# Mutating a helical minibinder against an ArsR family regulator

The starting design is a 63-residue minibinder that lays its first and third helices against a mostly helical surface of the target, a DNA-binding ArsR family transcriptional regulator from Lewinellaceae.

Target sequence: MLPNDQNHPPDPDDRRLNIDSEQLRRAVSLLRALNHDLRRDIIELLKSEGKITVTDIFVSLRIEQSVASQHLAILRKAEIVISERDGKYIFYSLDREKLEKIVDFIANLQN

Starting binder: SWEEQIQELITFAAIFGDEEIYDAIERMIEDRVESEDDEEIRELLEELLDAFRDFRRRWARNQ

This is the structural model for those sequences.
């Protein structure tokens, strides 16, 4: 079933609404990226361990390497985790720069 | 923008959230649903609210 069957040509006000719709859809997609047991487990693991390899992740969670890589890609696209190469190992961690910006935003809301 | 700010707040909630943070974010979304006159945007905001409540339910296990 395709909701697009009722297309409308855009006008200037629709273009602004489409921009707002895009940002809202990104927020929904972010929540859907977070709403998975393995992705939650990955986030909790990175919170407790900091920076670890993809091997550490899939061994700890008892899943296949390809499954861990798929979920990490989803989290990386959502900008929740970053990867860093150090020699021949690739490490994953939570995006500290993004977190610091968000903490500043939260502090301003409390004032 | 509000839409960008809510994305950043959701990311924060996933990593450091507690019930107080979850309540604040849910209320922000509810207020935006109530204040939105455009039907298409309101439907998306309601979808966002539903998705946030689902996320909150899953994360609440791990207090």
């Amino acid at each position: 079933m395709l909701p697009n069957d009722q297309n409308h040509p855009p006008d200037p006000d629709d273009r602004r609404l489409n921009i707002d719709s895009e940002q809202l859809r990104r927020a929904v997609s972010l929540l859907r990226a977070l709403n998975h047991d393995l992705r939650r487990d990955i986030i909790e693991l990175l919170k407790s361990e900091g920076k670890i390899t993809v091997t550490d992740i899939f061994v700890s969670l008892r899943i296949e390497q390809s499954v861990a890589s798929q979920h990490l890609a989803i989290l990386r696209k959502a900008e929740i985790v970053i990867s860093e190469r150090d020699g021949k190992y690739i490490f994953y961690s939570l995006d500290r720069e993004k977190l610091e910006k968000i903490v500043d935003f939260i502090a301003n809301l409390q004032n | 923008s509000w839409e960008e700010q809510i994305q950043e707040l959701i990311t924060f909630a996933a990593i450091f959230g507690d019930e107080e943070i979850y309540d604040a974010i849910e209320r922000m979304i509810e207020d935006r649903v109530e204040s939105e006159d455009d039907e298409e945007i309101r439907e998306l905001l309601e979808e966002l609210l539903d998705a946030f409540r689902d996320f909150r339910r899953r994360w609440a296990r791990n207090q």

Binder helix 1 runs from target Gln23, which Gln7 hydrogen-bonds, to a hydrophobic patch around target Leu99, Ile102, Phe105 and Ile106. Helix 3 follows target Leu24, Val28, Leu31 and Leu34, with salt bridges from binder Glu47 to target Arg32 and from binder Arg58 to target Asp37.

All structures and binding effects here are computed predictions, not measurements. Each round mutates the baseline, meaning the best design so far, and its mutations carry forward only if they improve on it.

## Round 1: Ile10Ala/Asn62Gln

Ile10Ala/Asn62Gln is predicted to be harmful. In helix 1, Ile10 packs against target Leu30 and Leu31, while alanine reaches only Leu31. Gln62 picks up target Arg40, but binder Gln7 loses a hydrogen bond to target Gln23, and Trp59 loses target Leu34. Thinner hydrophobic packing is a plausible cause, though neither mutation is tested alone.

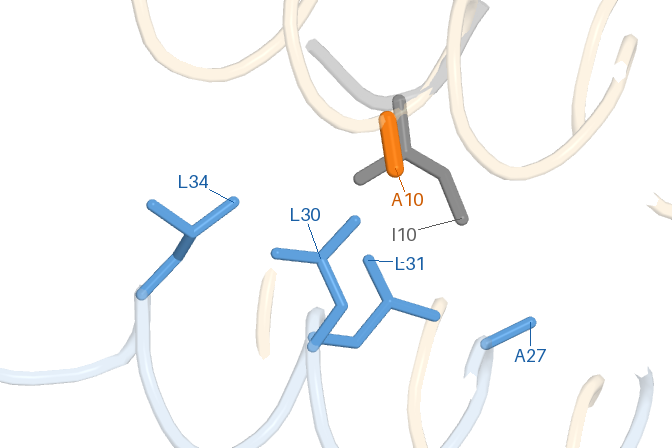
Ile10Ala near target Leu30 and Leu31, with the old side chain gray, the new one orange and target residues blue. Dashes in these pictures mark polar contacts in a single prediction; the text follows the consensus of the predictions, so the two can differ.

## Round 2: Glu3Arg/Gln7Met

Predicted affinity falls with Glu3Arg/Gln7Met. Glu3 lies against target Gln23 and Leu24, close to the like charge of Asp20, so arginine looks sensible on paper. Methionine, however, cannot reproduce Gln7's hydrogen bonds to the side chain and backbone of target Gln23. That loss may matter, but the mutant has no reliable modelled pose to check.

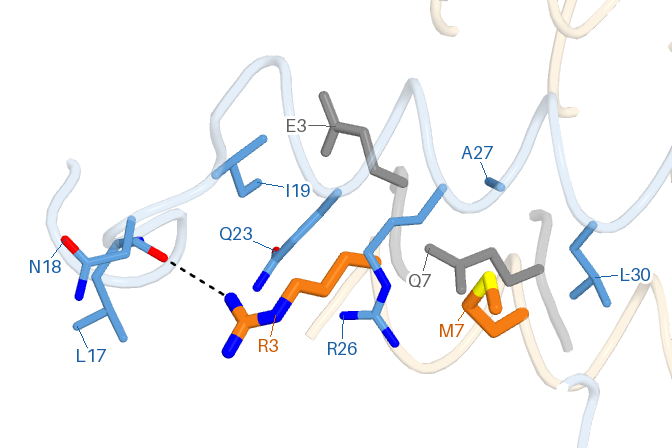
Gln7Met and Glu3Arg with target Ile19, Gln23, Arg26 and Ala27.

## Round 3: Glu3Trp/Phe16Leu

Glu3Trp/Phe16Leu is predicted to be strongly deleterious. It puts a bulky ring beside target Asp20 and Gln23, and shrinks the helix 1 side chain that rests on target Leu99. The complex cannot be modelled with confidence, so the contacts do not reveal which change is responsible.

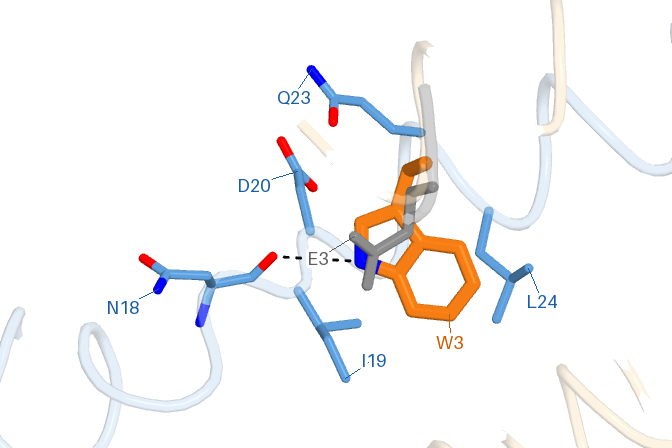
Glu3Trp beside target Asp20, Gln23 and Leu24.

## Round 4: Ile41Lys/Asp54Asn

The helix 3 pair Ile41Lys/Asp54Asn is predicted to be neutral. Ile41 packs on target Leu17; lysine keeps that contact, adds Leu24 and forms a salt bridge with Asp20. Position 54 only grazes target Asn35 either way, and binder Ile15 stops packing on target Lys47. An exposed salt bridge competes with water, which may be why it brings no net gain.

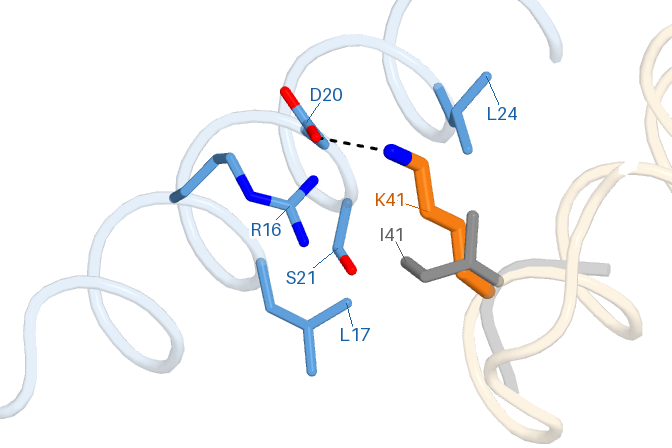
Ile41Lys among target Leu17, Asp20 and Leu24.

## Round 5: Asp38Met/Leu45Ile

With Asp38Met/Leu45Ile, predicted affinity drops sharply. In the baseline, loop residue Asp38 touches target Leu17, and Leu45 in helix 3 touches target Leu24. Aspartate often stabilizes the start of a helix, and β-branched isoleucine suits helices less well than leucine, so the binder's own shape may suffer. No dependable pose emerges to support either idea.

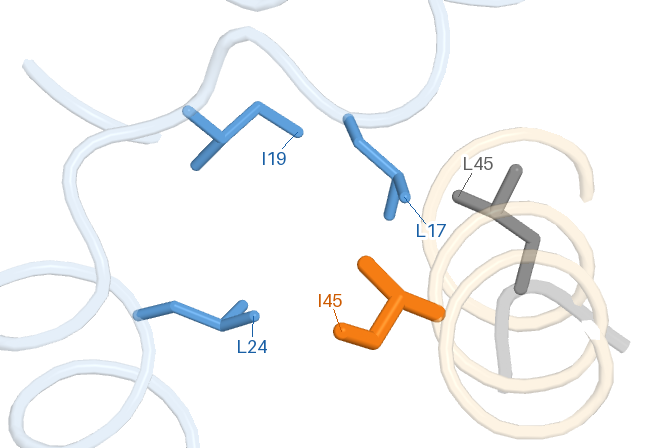
Leu45Ile with target Leu17, Ile19 and Leu24.

## Round 6: Ile15Phe

Ile15Phe is predicted to be harmless, but offers no gain. Ile15 packs on target Lys47, Leu94 and Leu99. The ring keeps both leucines and the backbone hydrogen bond to Lys47, and trades Lys47 packing for Ile43 and Ile80. Meanwhile, binder Phe12 loses target Val103. The pocket seems to accept extra bulk without rewarding it.

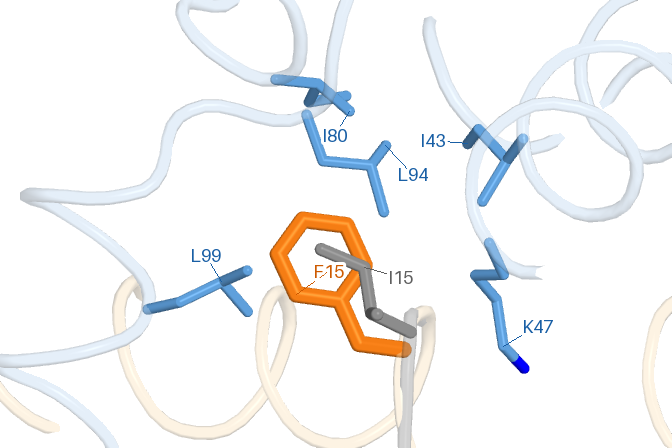
Ile15Phe amid target Ile43, Lys47, Ile80, Leu94 and Leu99.

## Round 7: Leu44Trp

Leu44Trp lowers predicted affinity. Leu44 in helix 3 sits against target Ser21, Leu24 and Arg25. Tryptophan keeps the last two but loses Ser21, and binder Ile15 again gives up its packing on target Lys47. The broad, rigid ring probably fits this stretch of helix less well than leucine.

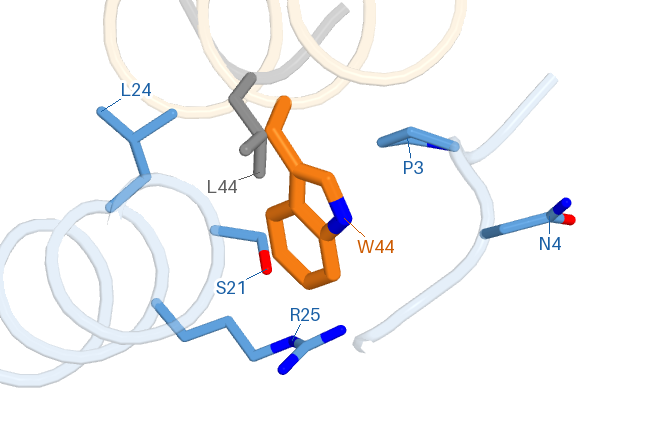
Leu44Trp next to target Ser21, Leu24 and Arg25.

## Round 8: Glu8Tyr

Predicted affinity rises substantially with Glu8Tyr, which becomes the new baseline. Glu8 in helix 1 packs only on target Ile102, whereas tyrosine covers Phe105 as well. The likely explanation is that an aromatic ring buries this nonpolar surface far better than a carboxylate, which is costly to strip of water.

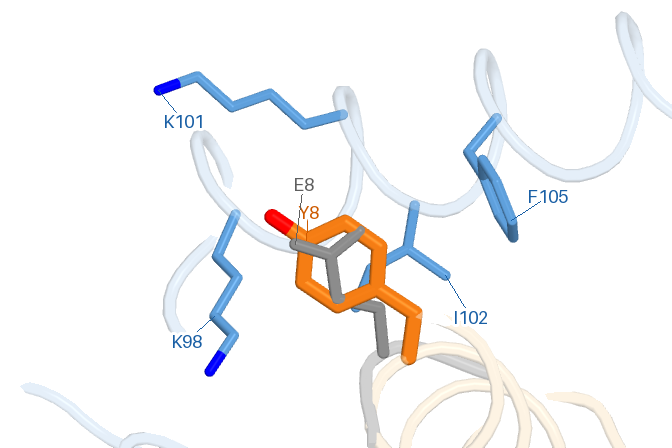
Glu8Tyr with target Lys98, Lys101, Ile102 and Phe105.

## Round 9: Asp54Tyr/Phe55Asn

On the Tyr8 baseline, Asp54Tyr/Phe55Asn is predicted to be very harmful. Tyr54 packs on target Asn35, which aspartate only brushes. Phe55 covers target Leu31 and Leu34; asparagine keeps Leu31 and hydrogen-bonds its backbone, but loses Leu34. Binder Arg58 and Trp59 also lose contacts with target Arg40, although Phe16 gains target Lys47. Placing a small polar group on a hydrophobic patch is the likelier problem, but Tyr54 may contribute.

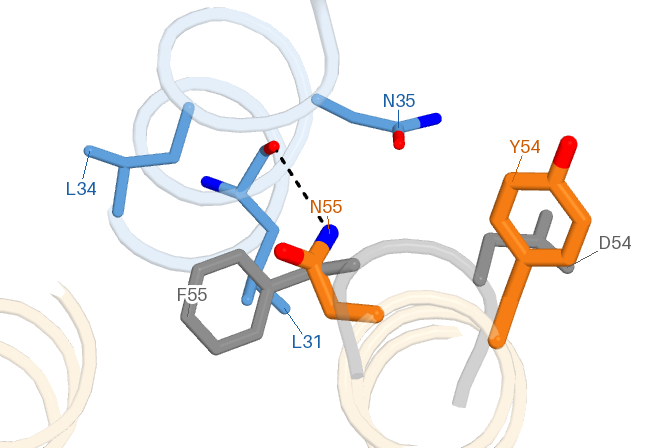
Phe55Asn and Asp54Tyr beside target Leu31, Leu34 and Asn35.

## Round 10: Phe12Leu

Phe12Leu is predicted to be deleterious. Both side chains pack on target Ile102 and Ile106 from helix 1, so the contacts alone do not explain the result. The larger ring may simply fill the space more completely.

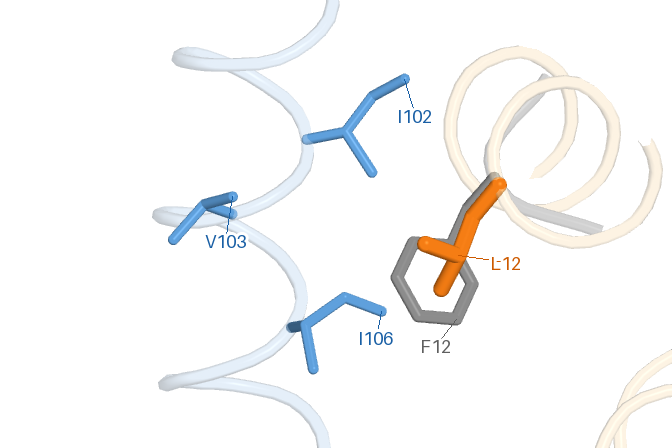
Phe12Leu facing target Ile102, Val103 and Ile106.

## Round 11: Glu40Gly/Glu47Thr

Predicted affinity barely moves with Glu40Gly/Glu47Thr, both in helix 3. Glycine loses a marginal contact with target Ser21. Threonine still packs on target Val28 but gives up Glu47's salt bridge to Arg32, suggesting that this charge pair contributes little.

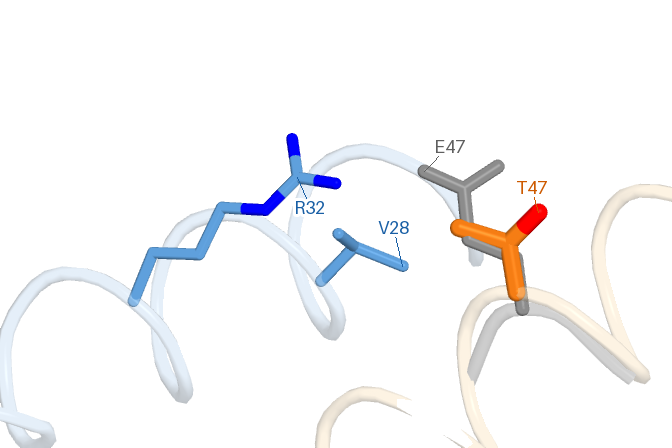
Glu47Thr near target Val28 and Arg32.

## Round 12: Gln5Phe/Thr11Val

Gln5Phe/Thr11Val causes a large fall in predicted affinity. In helix 1, Phe5 keeps Gln5's contact with target Phe105 and adds Leu109, while Val11 keeps Thr11's contact with target Ile102 and adds Leu30. Binder Leu9 loses target Phe105, but that hardly accounts for such a drop. More hydrophobic contact does not guarantee a better fit.

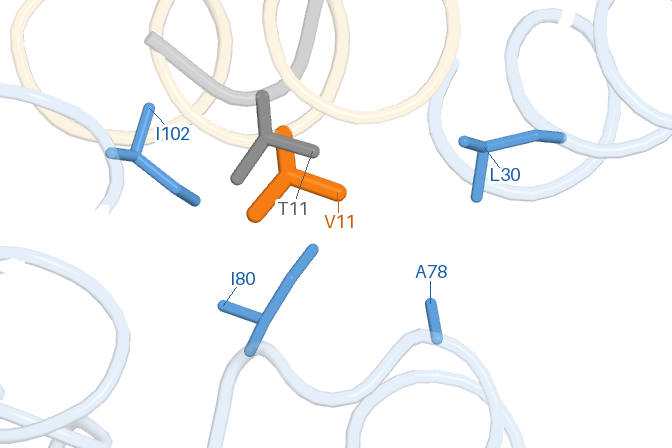
Thr11Val among target Leu30, Ala78, Ile80 and Ile102.

## Round 13: Ala51Glu

Ala51Glu is predicted to be neutral, so the baseline stays. Ala51 in helix 3 touches only target Leu31. Glutamate keeps that contact, forms a salt bridge with target Arg32 and makes hydrogen bonds with Asn35. The cost of desolvating the charge may cancel what these interactions offer.

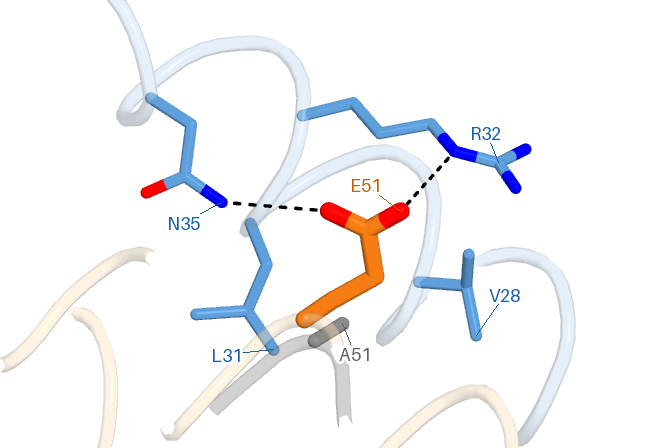
Ala51Glu with target Leu31, Arg32 and Asn35.

## Round 14: Ala14Val/Leu48Asn

Ala14Val/Leu48Asn is predicted to be severely harmful. Ala14 in helix 1 sits against target Leu34, and Leu48 in helix 3 against target Ala27 and Val28. Valine could crowd the first site, and asparagine could leave a polar group unsatisfied in the second. Both are guesses, since the mutant's placement is uncertain.

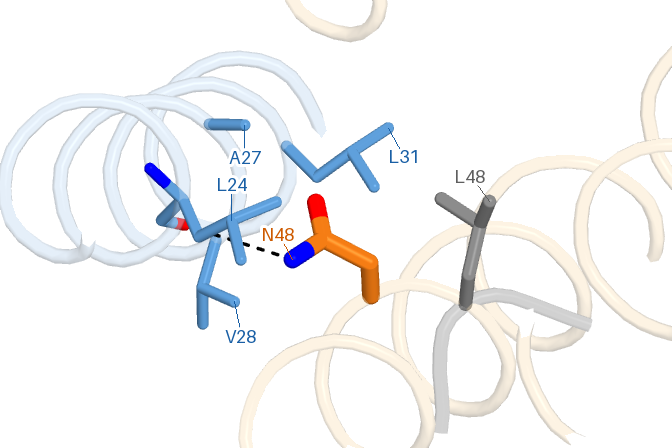
Leu48Asn near target Leu24, Ala27, Val28 and Leu31.

## Round 15: Glu4Gln/Ala51Glu

Glu4Gln/Ala51Glu is predicted to be beneficial, and both mutations join Tyr8 in the baseline. Gln4 drops Glu4's contact with target Gln23, while Glu51 again keeps target Leu31 and bridges to Arg32. Binder Glu3 exchanges its unfavorable approach to target Asp20 for a hydrogen bond to that residue's backbone, and packs on Ile19. Gln7 gains target Leu30, while Arg58 loses contacts with target His36 and Arg40.

Since Ala51Glu alone is neutral, the gain presumably needs Gln4, by itself or in combination. Removing a negative charge may help the start of helix 1 settle near target Asp20.

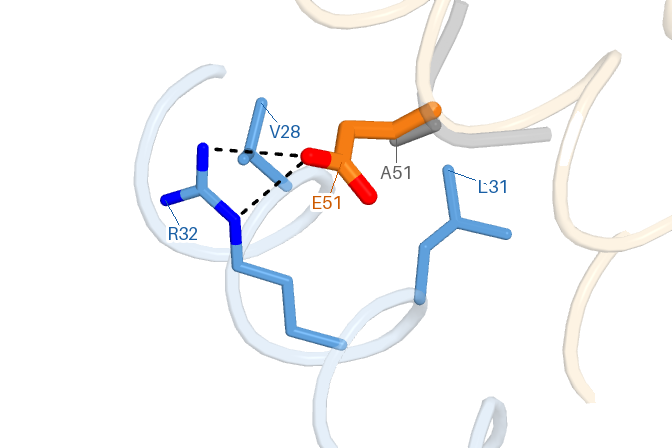
Ala51Glu with target Val28, Leu31 and Arg32.

## Round 16: Ile15Val/Phe16Tyr

Predicted affinity rises with Ile15Val/Phe16Tyr, and both are kept. Valine preserves Ile15's packing on target Lys47 and Leu99 and its backbone hydrogen bond to Lys47. Phe16 has no stable target contact in this baseline, and tyrosine only skims target Leu99 and Val103. Elsewhere, binder Gln4 meets target Gln23, Leu48 gains target Leu31 and Glu51 makes a backbone hydrogen bond with target Asn35, while the new Glu3 and Gln7 contacts from round 15 disappear. A subtle reseating may be responsible, but neither mutation can be credited alone.

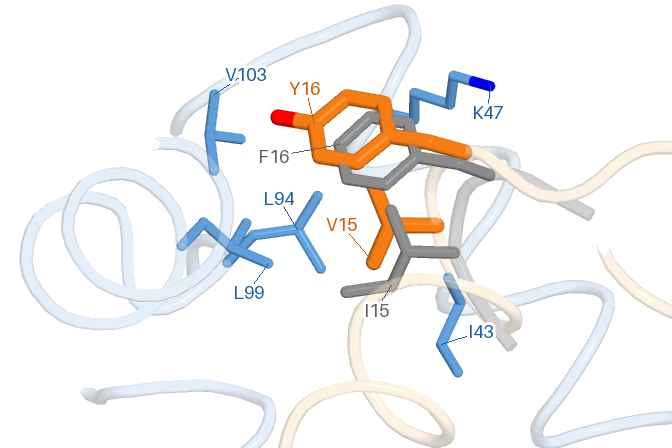
Ile15Val and Phe16Tyr near target Lys47, Leu99 and Val103.

## The resulting design

The best design carries Glu4Gln/Glu8Tyr/Ile15Val/Phe16Tyr/Ala51Glu. Its predicted affinity is far higher than that of the start, and its interface is modelled with confidence.

Final binder: SWEQQIQYLITFAAVYGDEEIYDAIERMIEDRVESEDDEEIRELLEELLDEFRDFRRRWARNQ

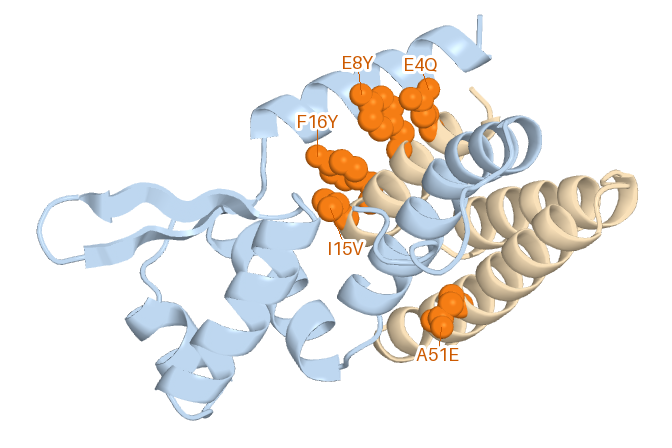
The whole final complex, with the target pale blue, the binder pale orange and side chains that differ from the start as orange spheres.

## What this target wants from a binder

The predictions favor aromatic side chains over the target's Ile102, Phe105 and Ile106 patch: tyrosine at binder position 8 and phenylalanine at 12. Single mutations support both, as they do leucine over tryptophan at 44. Position 15 accepts hydrophobic residues of several sizes.

They also favor keeping binder Ile10, Ala14, Leu48 and Phe55 against the nonpolar strip from target Ala27 to Leu34, and Gln7 hydrogen-bonded to target Gln23, although this evidence comes from paired mutations. At the edges, the favored combinations are an uncharged Gln4 with Glu51, and Val15 with Tyr16.

Avoid shrinking the central hydrophobic residues or making them polar, and avoid adding bulk just to gain contacts. Salt bridges to target Asp20 or Arg32 bring little predicted benefit in themselves, so well-fitted hydrophobic packing should come first.